# Minibinder variants against a Leptospira DUF86 domain-containing protein

Target, a DUF86 domain-containing protein from Leptospira: MLKNRKNDLLYLLNIIEYIEKIILYSNSFENPETLYETNDQMNYNAILSLLTQIGENSTKLSDETKNEYSYPWKDVVGLRNRIAHDYTGINIFIVFQTIKYSLPSLKEKAYQIIQEGISENIFDKSELLSTKESYYYSHIDFKKLEFEQ

Starting design, a 94-residue minibinder: SFLYEIDFNNPTPEQEEVVSQLRKVFKKVYDSMEEEYGDDFDVNFDEDFYELTDRFLDEFREEYGKEILKDVTINQLAGFLYIMAFLYRLELNQ

Structure prediction before any mutation:
Amino acid sequence: MLKNRKNDLLYLLNIIEYIEKIILYSNSFENPETLYETNDQMNYNAILSLLTQIGENSTKLSDETKNEYSYPWKDVVGLRNRIAHDYTGINIFIVFQTIKYSLPSLKEKAYQIIQEGISENIFDKSELLSTKESYYYSHIDFKKLEFEQ
Amino acid sequence: SFLYEIDFNNPTPEQEEVVSQLRKVFKKVYDSMEEEYGDDFDVNFDEDFYELTDRFLDEFREEYGKEILKDVTINQLAGFLYIMAFLYRLELNQ
Repeated sequence: MLKNRKNDLLYLLNIIEYIEKIILYSNSFENPETLYETNDQMNYNAILSLLTQIGENSTKLSDETKNEYSYPWKDVVGLRNRIAHDYTGINIFIVFQTIKYSLPSLKEKAYQIIQEGISENIFDKSELLSTKESYYYSHIDFKKLEFEQ
Repeated sequence: SFLYEIDFNNPTPEQEEVVSQLRKVFKKVYDSMEEEYGDDFDVNFDEDFYELTDRFLDEFREEYGKEILKDVTINQLAGFLYIMAFLYRLELNQ
């Protein structure tokens, strides 16, 4: 499927949803080892899956959006490749720091792109409304996306 | 390791000097590698990432001695440098 700037709304919503779930699953962990070990690695493994999906959705973002919104998109996309193989035991440290520093920054950027895309009629406001009622997007703060001006 | 206890965007007064030292050496090494390799420099590529880590450790020890990072494993340092590279590139994209 050819990249289409209109589809970026869906990919950005997925990115935000996955970030919010990661934050929920990682809250209260003070170090990489605790994050890894807790709940028999179930939280960590869920986080890896969500990080992979963030990378895949970022790959699908249009070049027009990536060119208009300056951000280290290469790093977001590249993280999937980094975490796919962990023969050195380094990924627990990368994941912890990514959650702490990278994900809040990416979330803010994703909200900005959606807000401005709705305001400029690049994204369809009725499509945003329909995603608000989907059970797949239960962690998004839609109030951040509903104002114009 | 102490690297994972620091908020590098918001260090405590007691942490400010070590954060400054870490940032100074990081910038020196990162900029040197970026100049040497150009657009091919990518910390998501294992070879570049481990070279960044090795150069950082050597330079930090030369400038500030071995005591500060003595209890930091190479994997802990590498994970820390991954995020420093991201934060630095985030600055450059603003």

The site is mostly helical. The target's Ile90, Phe93 and Ile94 form a hydrophobic patch, with Gln97 and Tyr101 farther along. Beside them runs a stretch from Ser70 to Arg82 that includes Tyr71, Pro72 and Asp75. The binder lays its third helix across this surface, joined by an N-terminal loop, a middle loop and its second helix.

All structures here are computed, and so is every verdict on whether a change helps, harms or preserves binding; nothing is measured. Each trial alters the best design so far, and only improvements are carried forward.

## Trial 1: Asn93 to Phe

The binder's Asn93, at the end of helix 3, hydrogen-bonds to target Ser70 and rests against Tyr71. With Phe here, predicted binding is about the same, and Asn stays. The ring gives up the hydrogen bonding but extends to target Pro72, so added nonpolar contact may offset the polar loss.

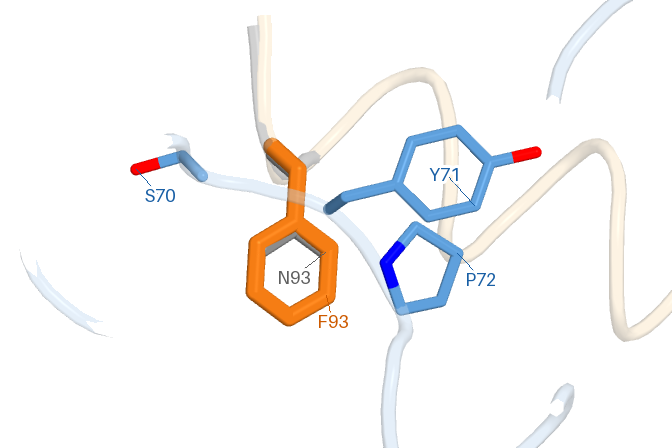
Asn93 to Phe, with the old side chain gray, the new one orange, and target Ser70, Tyr71 and Pro72 blue. In every panel, a dashed line is a polar contact in that particular model; the text goes by what most predictions agree on, which may be fewer bonds.

## Trial 2: Phe86 to Leu

Phe86, on binder helix 3, spans target Tyr71, Pro72, Asp75 and Ser102. The Leu variant is a far poorer predicted binder and is dropped. It retains only Asp75, which suggests that losing both the Tyr71 side and the Ser102 side leaves this spot poorly filled.

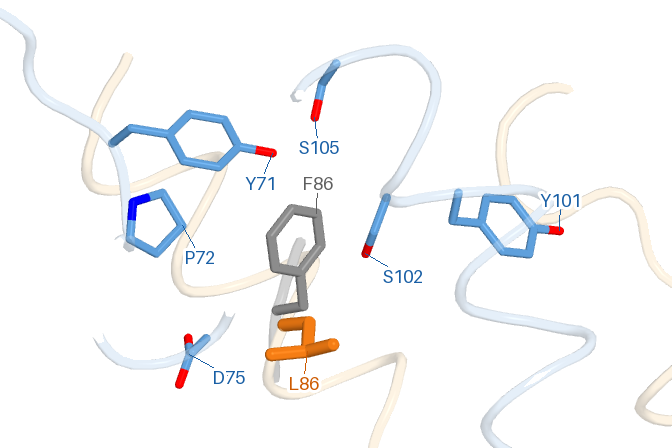
Phe86 to Leu among target Tyr71, Pro72, Asp75 and Ser102.

## Trial 3: Gly79 to Val

Gly79, on binder helix 3, only grazes target Ile90, Phe93, Ile94 and Gln97. Val leaves the design about as likely to bind, by the model, and is not kept. It settles against the hydrophobic patch, but binder Tyr4 loses target Pro32, Phe93 and Gln97, perhaps cancelling the gain.

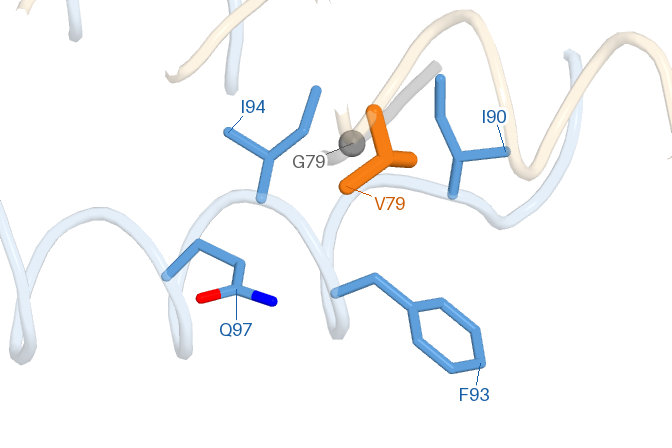
Gly79 to Val facing target Ile90, Phe93, Ile94 and Gln97.

## Trial 4: Tyr4 to Gln

In the binder's N-terminal loop, Tyr4 lies against target Pro32, Phe93, Phe96 and Gln97. Gln makes a poorer predicted binder, so Tyr remains. The new side chain reaches only Pro32 and Phe93. A flexible amide probably covers this largely nonpolar surface less well than a broad ring.

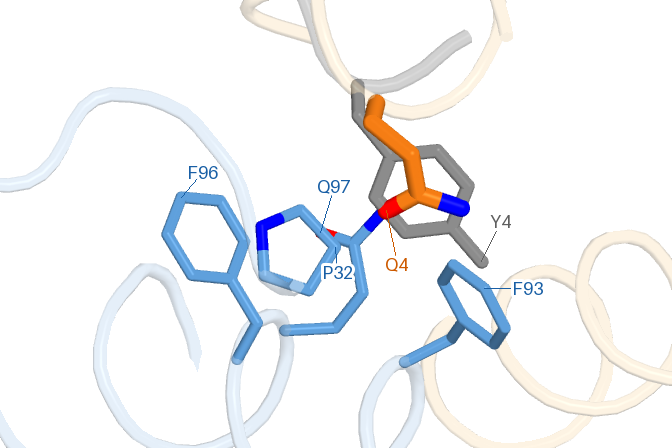
Tyr4 to Gln beside target Pro32, Phe93, Phe96 and Gln97.

## Trial 5: Asn75 to Ser and Ala78 to Lys

On binder helix 3, Asn75 hydrogen-bonds to the backbone of target Thr88 and touches Phe93, while Ala78 meets target Ile90. Predicted binding holds roughly level, and neither change is kept. Ser75 stays against Phe93 and makes a backbone hydrogen bond with target Asn91, possibly replacing the lost bond. Lys78 makes little contact.

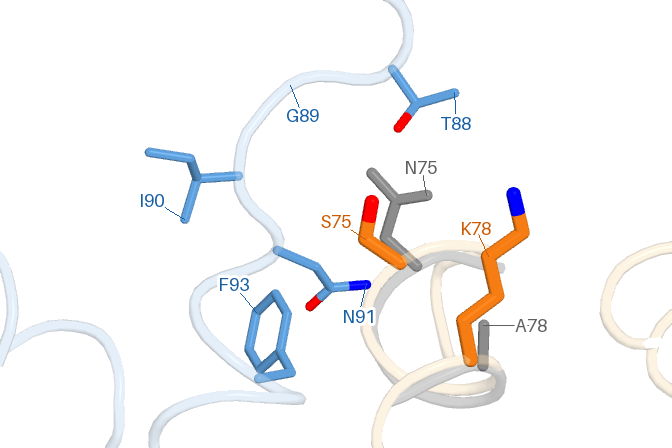
Asn75 to Ser and Ala78 to Lys near target Thr88, Ile90, Asn91 and Phe93.

## Trial 6: Gly79 to Tyr

The binder's Gly79 sits just off the target's hydrophobic patch and Gln97. With Tyr, the design is far less likely to bind, by the model, and is set aside. The complex cannot be placed reliably, so no new contacts can be described. A plausible reason is that a gap able to take Val is too tight for Tyr.

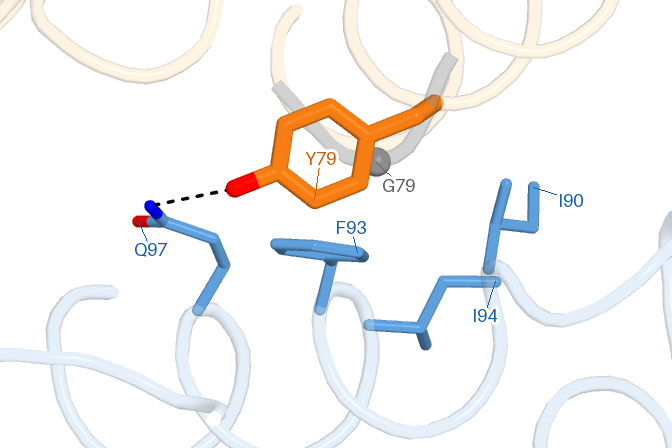
Gly79 to Tyr with target Ile90, Phe93, Ile94 and Gln97.

## Trial 7: Tyr82 to Trp

Tyr82, midway along binder helix 3, contacts target Leu79 and Ile94. Trp gives a comparable predicted binder, and Tyr stays. The larger ring holds Ile94 but not Leu79, while binder Phe8 and Asn9 gain contact with target Tyr101. These shifts may balance out.

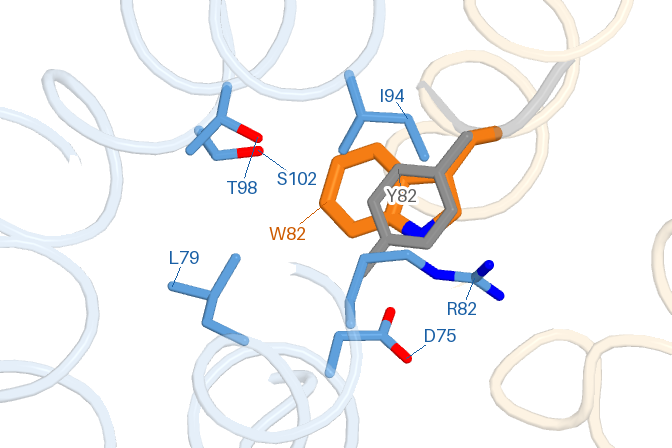
Tyr82 to Trp near target Leu79, Arg82 and Ile94.

## Trial 8: Gln76 to Phe and Phe80 to Leu

On binder helix 3, Gln76 leans on target Phe93 and Phe80 skims target Gln97. The pair yields a poorer predicted binder and is discarded. Phe76 still meets Phe93, Leu80 has no stable partner, and binder Tyr4 loses target Pro32 and Gln97. A disturbed loop may be the cost, though neither change can be singled out.

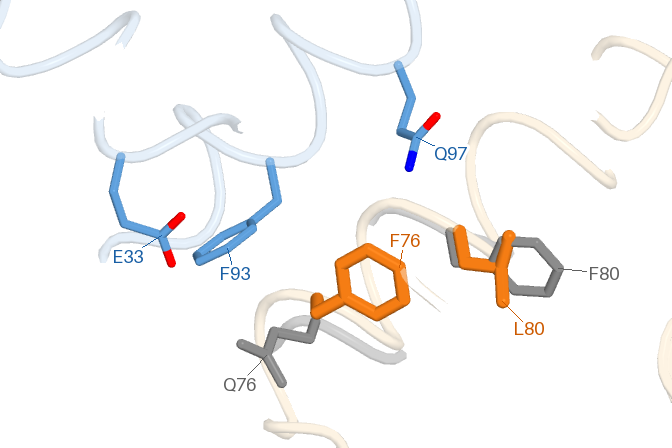
Gln76 to Phe and Phe80 to Leu with target Glu33, Phe93 and Gln97.

## Trial 9: Asn93 to Ser

The binder's Asn93 touches target Tyr71 and makes side-chain and backbone hydrogen bonds with Ser70. The Ser variant is a better predicted binder and becomes the best design so far. It keeps the backbone bond and contact with Ser70. Elsewhere, binder Phe8 gains contact with target Tyr101 and binder Tyr50 with target Ile90, while binder Asp42 loses its salt bridge to target Lys74. The local contacts alone do not explain the improvement.

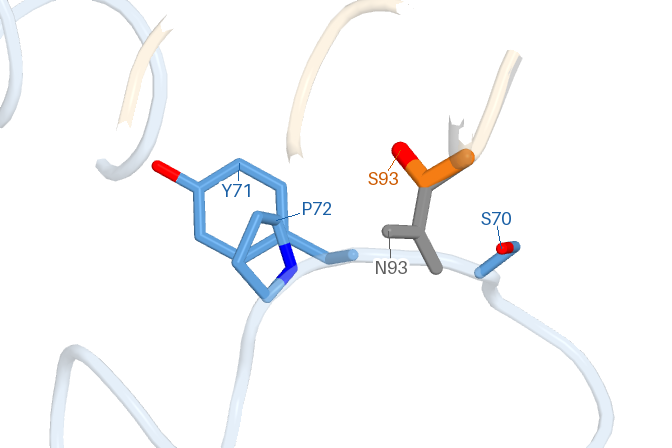
Asn93 to Ser beside target Ser70, Tyr71 and Pro72.

## Trial 10: Val43 to Leu

Val43, in the binder's middle loop, makes a backbone hydrogen bond with target Arg82. Leu leaves predicted binding essentially unchanged and is not adopted. The bond persists, presumably because it depends little on which of these side chains is present.

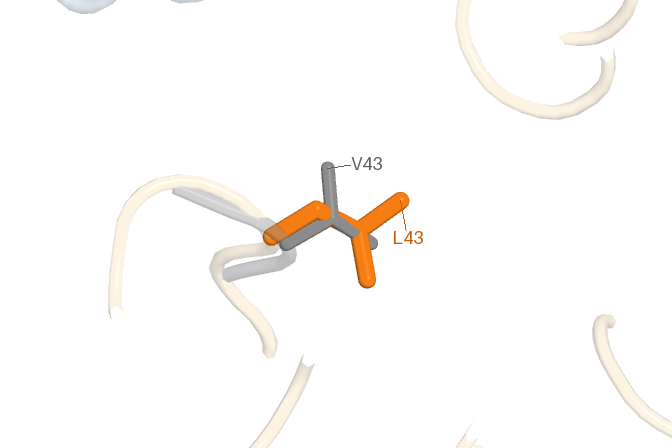
Val43 to Leu, with no target residue near enough to draw.

## Trial 11: Leu3 to Glu

Near the binder's N-terminus, Leu3 has only glancing contact with target Gln97. Glu makes the design far less likely to bind, by the model, so Leu remains. Glu3 finds no lasting partner, binder Tyr4 loses target Phe96, and binder Ile6 loses a backbone hydrogen bond with target Lys100. The charge may unsettle the loop that positions these neighbours.

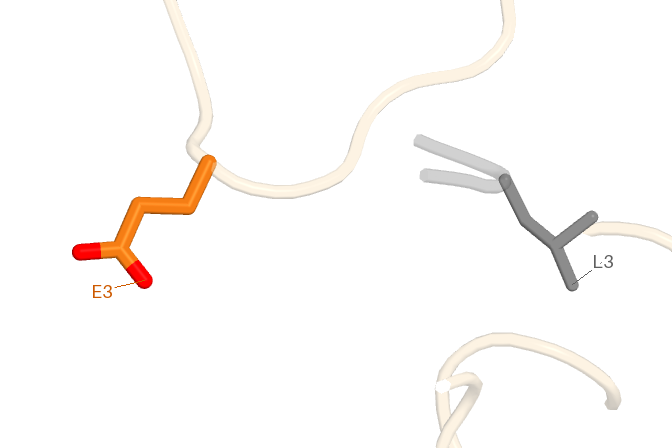
Leu3 to Glu, with the old binder laid onto the new pose and no target residue near enough to draw.

## Trial 12: Gln76 to Trp and Tyr82 to Phe

The binder's Gln76 contacts target Phe93, and its Tyr82 contacts target Leu79 and Ile94. Together the changes give a far poorer predicted binder, and both are dropped. Phe82 keeps the same partners, Trp76 only brushes target Phe93 and Gln97, and binder Ile6 loses its bond with target Lys100. The added bulk, the missing hydroxyl or both could be responsible.

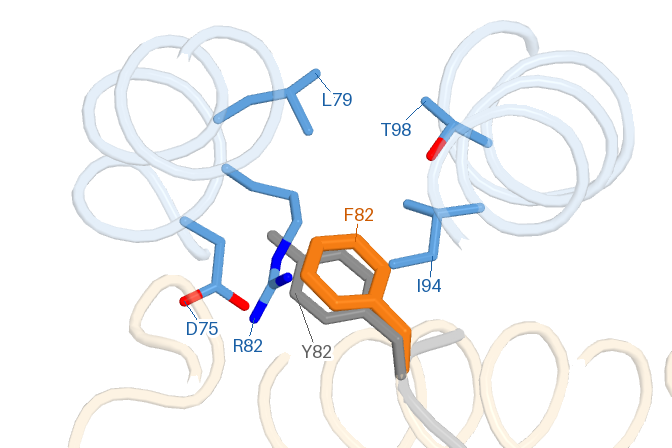
Tyr82 to Phe near target Asp75, Leu79, Arg82 and Ile94.

## Trial 13: Phe80 to Ser and Ile83 to His

On binder helix 3, Phe80 lightly touches target Gln97, and Ile83 sits against target Gln97 and Tyr101. The variant is about as likely to bind, by the model, and is not kept. Ser80 hydrogen-bonds to Gln97, and His83 retains Tyr101. Backbone bonding to Tyr101 shifts from binder Ile6 and Phe8 to Tyr4 and Glu5, apparently an even exchange.

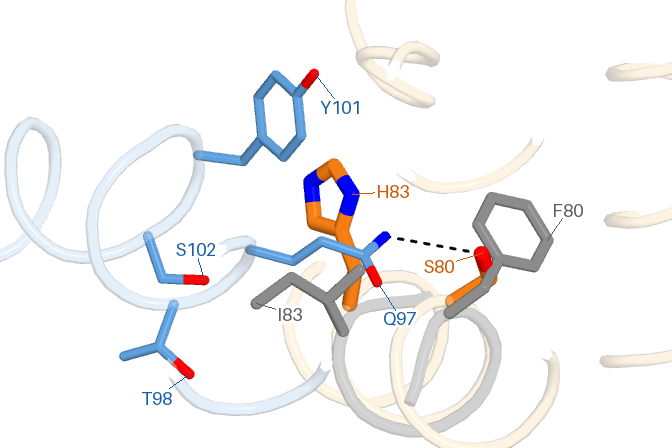
Phe80 to Ser and Ile83 to His with target Gln97, Thr98, Tyr101 and Ser102.

## Trial 14: Phe49 to Leu

Phe49, on binder helix 2, touches target Arg82, Ile90 and Ile94. Leu produces a better predicted binder and joins Ser93 in the best design so far. It contacts only Ile90, but neighbouring binder Tyr50 now reaches target Thr88. The smaller side chain may let helix 2 seat more comfortably.

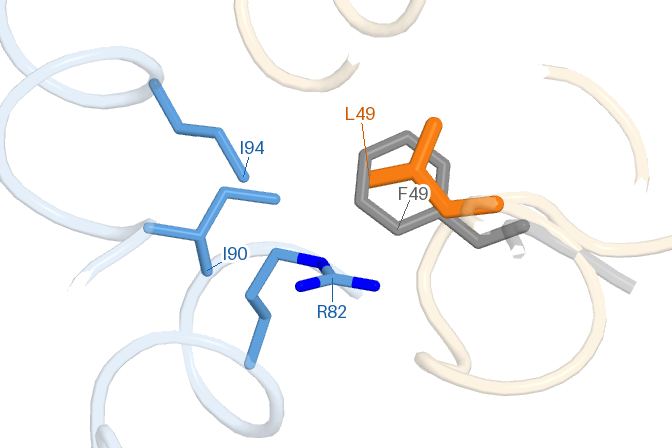
Phe49 to Leu facing target Arg82, Ile90 and Ile94.

## Trial 15: Asp7 to Leu and Tyr82 to Phe

The binder's loop residue Asp7 grazes target Lys100 and Tyr101, while its Tyr82 now meets target Leu79, Arg82 and Ile94. By the model, this variant is far less likely to bind, and it is discarded. Leu7 has no settled contact, and Phe82 retains only Ile94. Binder Tyr4 also loses target Phe93 and Phe96, and binder Ile6 its bond with Lys100. Tyr82 to Phe is shared with trial 12, which suggests the hydroxyl matters, but neither trial isolates it.

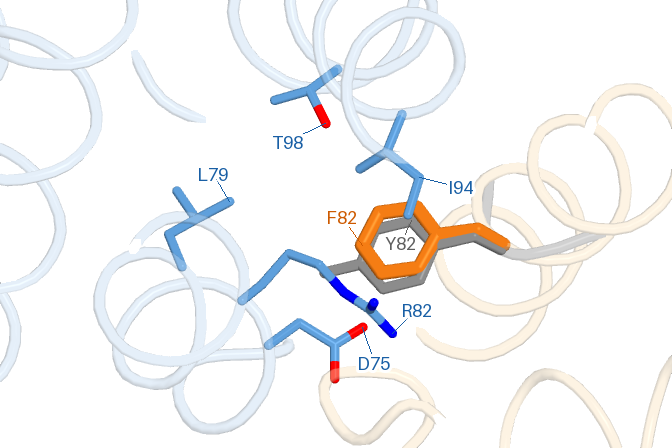
Tyr82 to Phe among target Leu79, Arg82, Ile94 and Thr98.

## Trial 16: Phe8 to Leu and Ile83 to Gly

The binder's Phe8 lies against target Tyr101 and makes a backbone hydrogen bond with it, while its Ile83 touches target Gln97 and Tyr101. The design becomes more likely to bind, by the model, and both changes are carried forward. Leu8 preserves the old interactions, and Gly83 scarcely reaches the target. Binder Phe80 gains a backbone hydrogen bond with Gln97, and binder Phe86 reaches Tyr101. Less bulk may let helix 3 approach more closely, though the credit belongs to the pair.

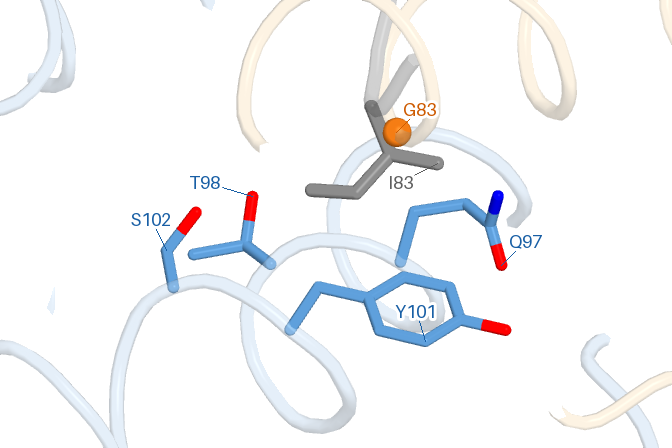
Ile83 to Gly opposite target Gln97, Thr98, Tyr101 and Ser102.

## Trial 17: Leu87 to Ser

Leu87, on binder helix 3, rests on target Tyr101. Ser gives a similar predicted binder, so Leu stays. Most of the contact disappears, perhaps at little cost because binder Leu8 and Phe86 still cover that ring.

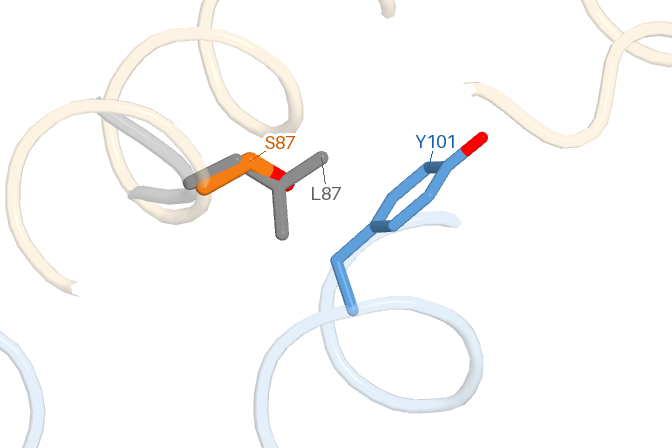
Leu87 to Ser beside target Tyr101.

## Trial 18: Phe80 to Ile and Phe86 to Ile

The binder's Phe80 has a backbone hydrogen bond with target Gln97, and its Phe86 contacts target Tyr71, Pro72, Asp75, Tyr101 and Ser102. Predicted binding is little altered, and the pair is not kept. Ile80 only skims Gln97, whose bond passes to binder Gly79. Ile86 holds Tyr101 and Ser102, which Leu did not in trial 2. That may explain the tolerance, although the surrounding binder sequence also differs.

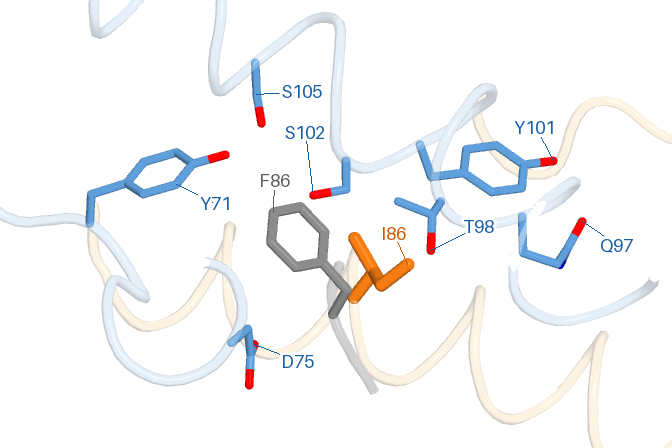
Phe86 to Ile among target Tyr71, Asp75, Tyr101 and Ser102.

## The overall best design

The design from trial 16 ranks highest and is a far better predicted binder than the start, with a confidently modelled interface. It carries Phe8 to Leu, Phe49 to Leu, Ile83 to Gly and Asn93 to Ser.

Final sequence: SFLYEIDLNNPTPEQEEVVSQLRKVFKKVYDSMEEEYGDDFDVNFDEDLYELTDRFLDEFREEYGKEILKDVTINQLAGFLYGMAFLYRLELSQ

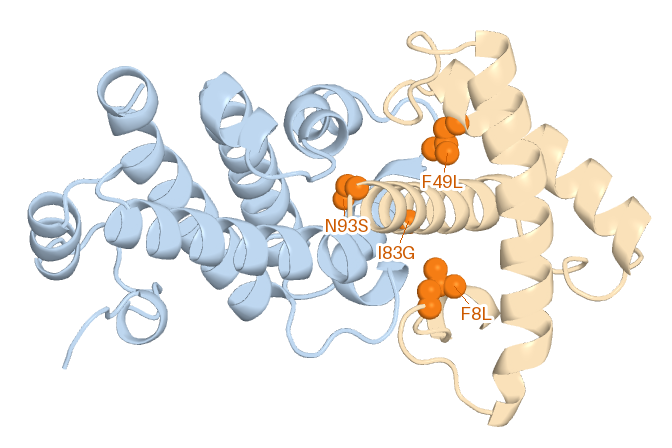
The final complex, with the target pale blue, the binder pale orange and side chains that differ from the start as orange spheres.

## What this target wants from a binder

The predictions favor a helix and a loop that share the surface from target Phe93 to Tyr101. In the binder's loop, aromatic Tyr4 covers target Pro32, Phe93 and Phe96, while Ile6 and Leu8 supply backbone hydrogen bonds. On the helix, position 82 suits Tyr or Trp against target Ile94, and position 86 suits a hydrophobic side chain that reaches target Ser102: Phe, or Ile in the one combination tried. Salt bridges from binder Asp46 to target Arg82 and binder Arg89 to target Asp75 appear in both the starting and final designs, though no trial tests them.

Around these contacts, the predictions favor smaller binder side chains: Leu at 49, Ser at 93, and Leu at 8 together with Gly at 83. They disfavor Glu at 3, Gln at 4, Tyr at 79 and Leu at 86. Aromatics at 76 and Phe at 82 also warrant caution, although that evidence comes only from paired changes.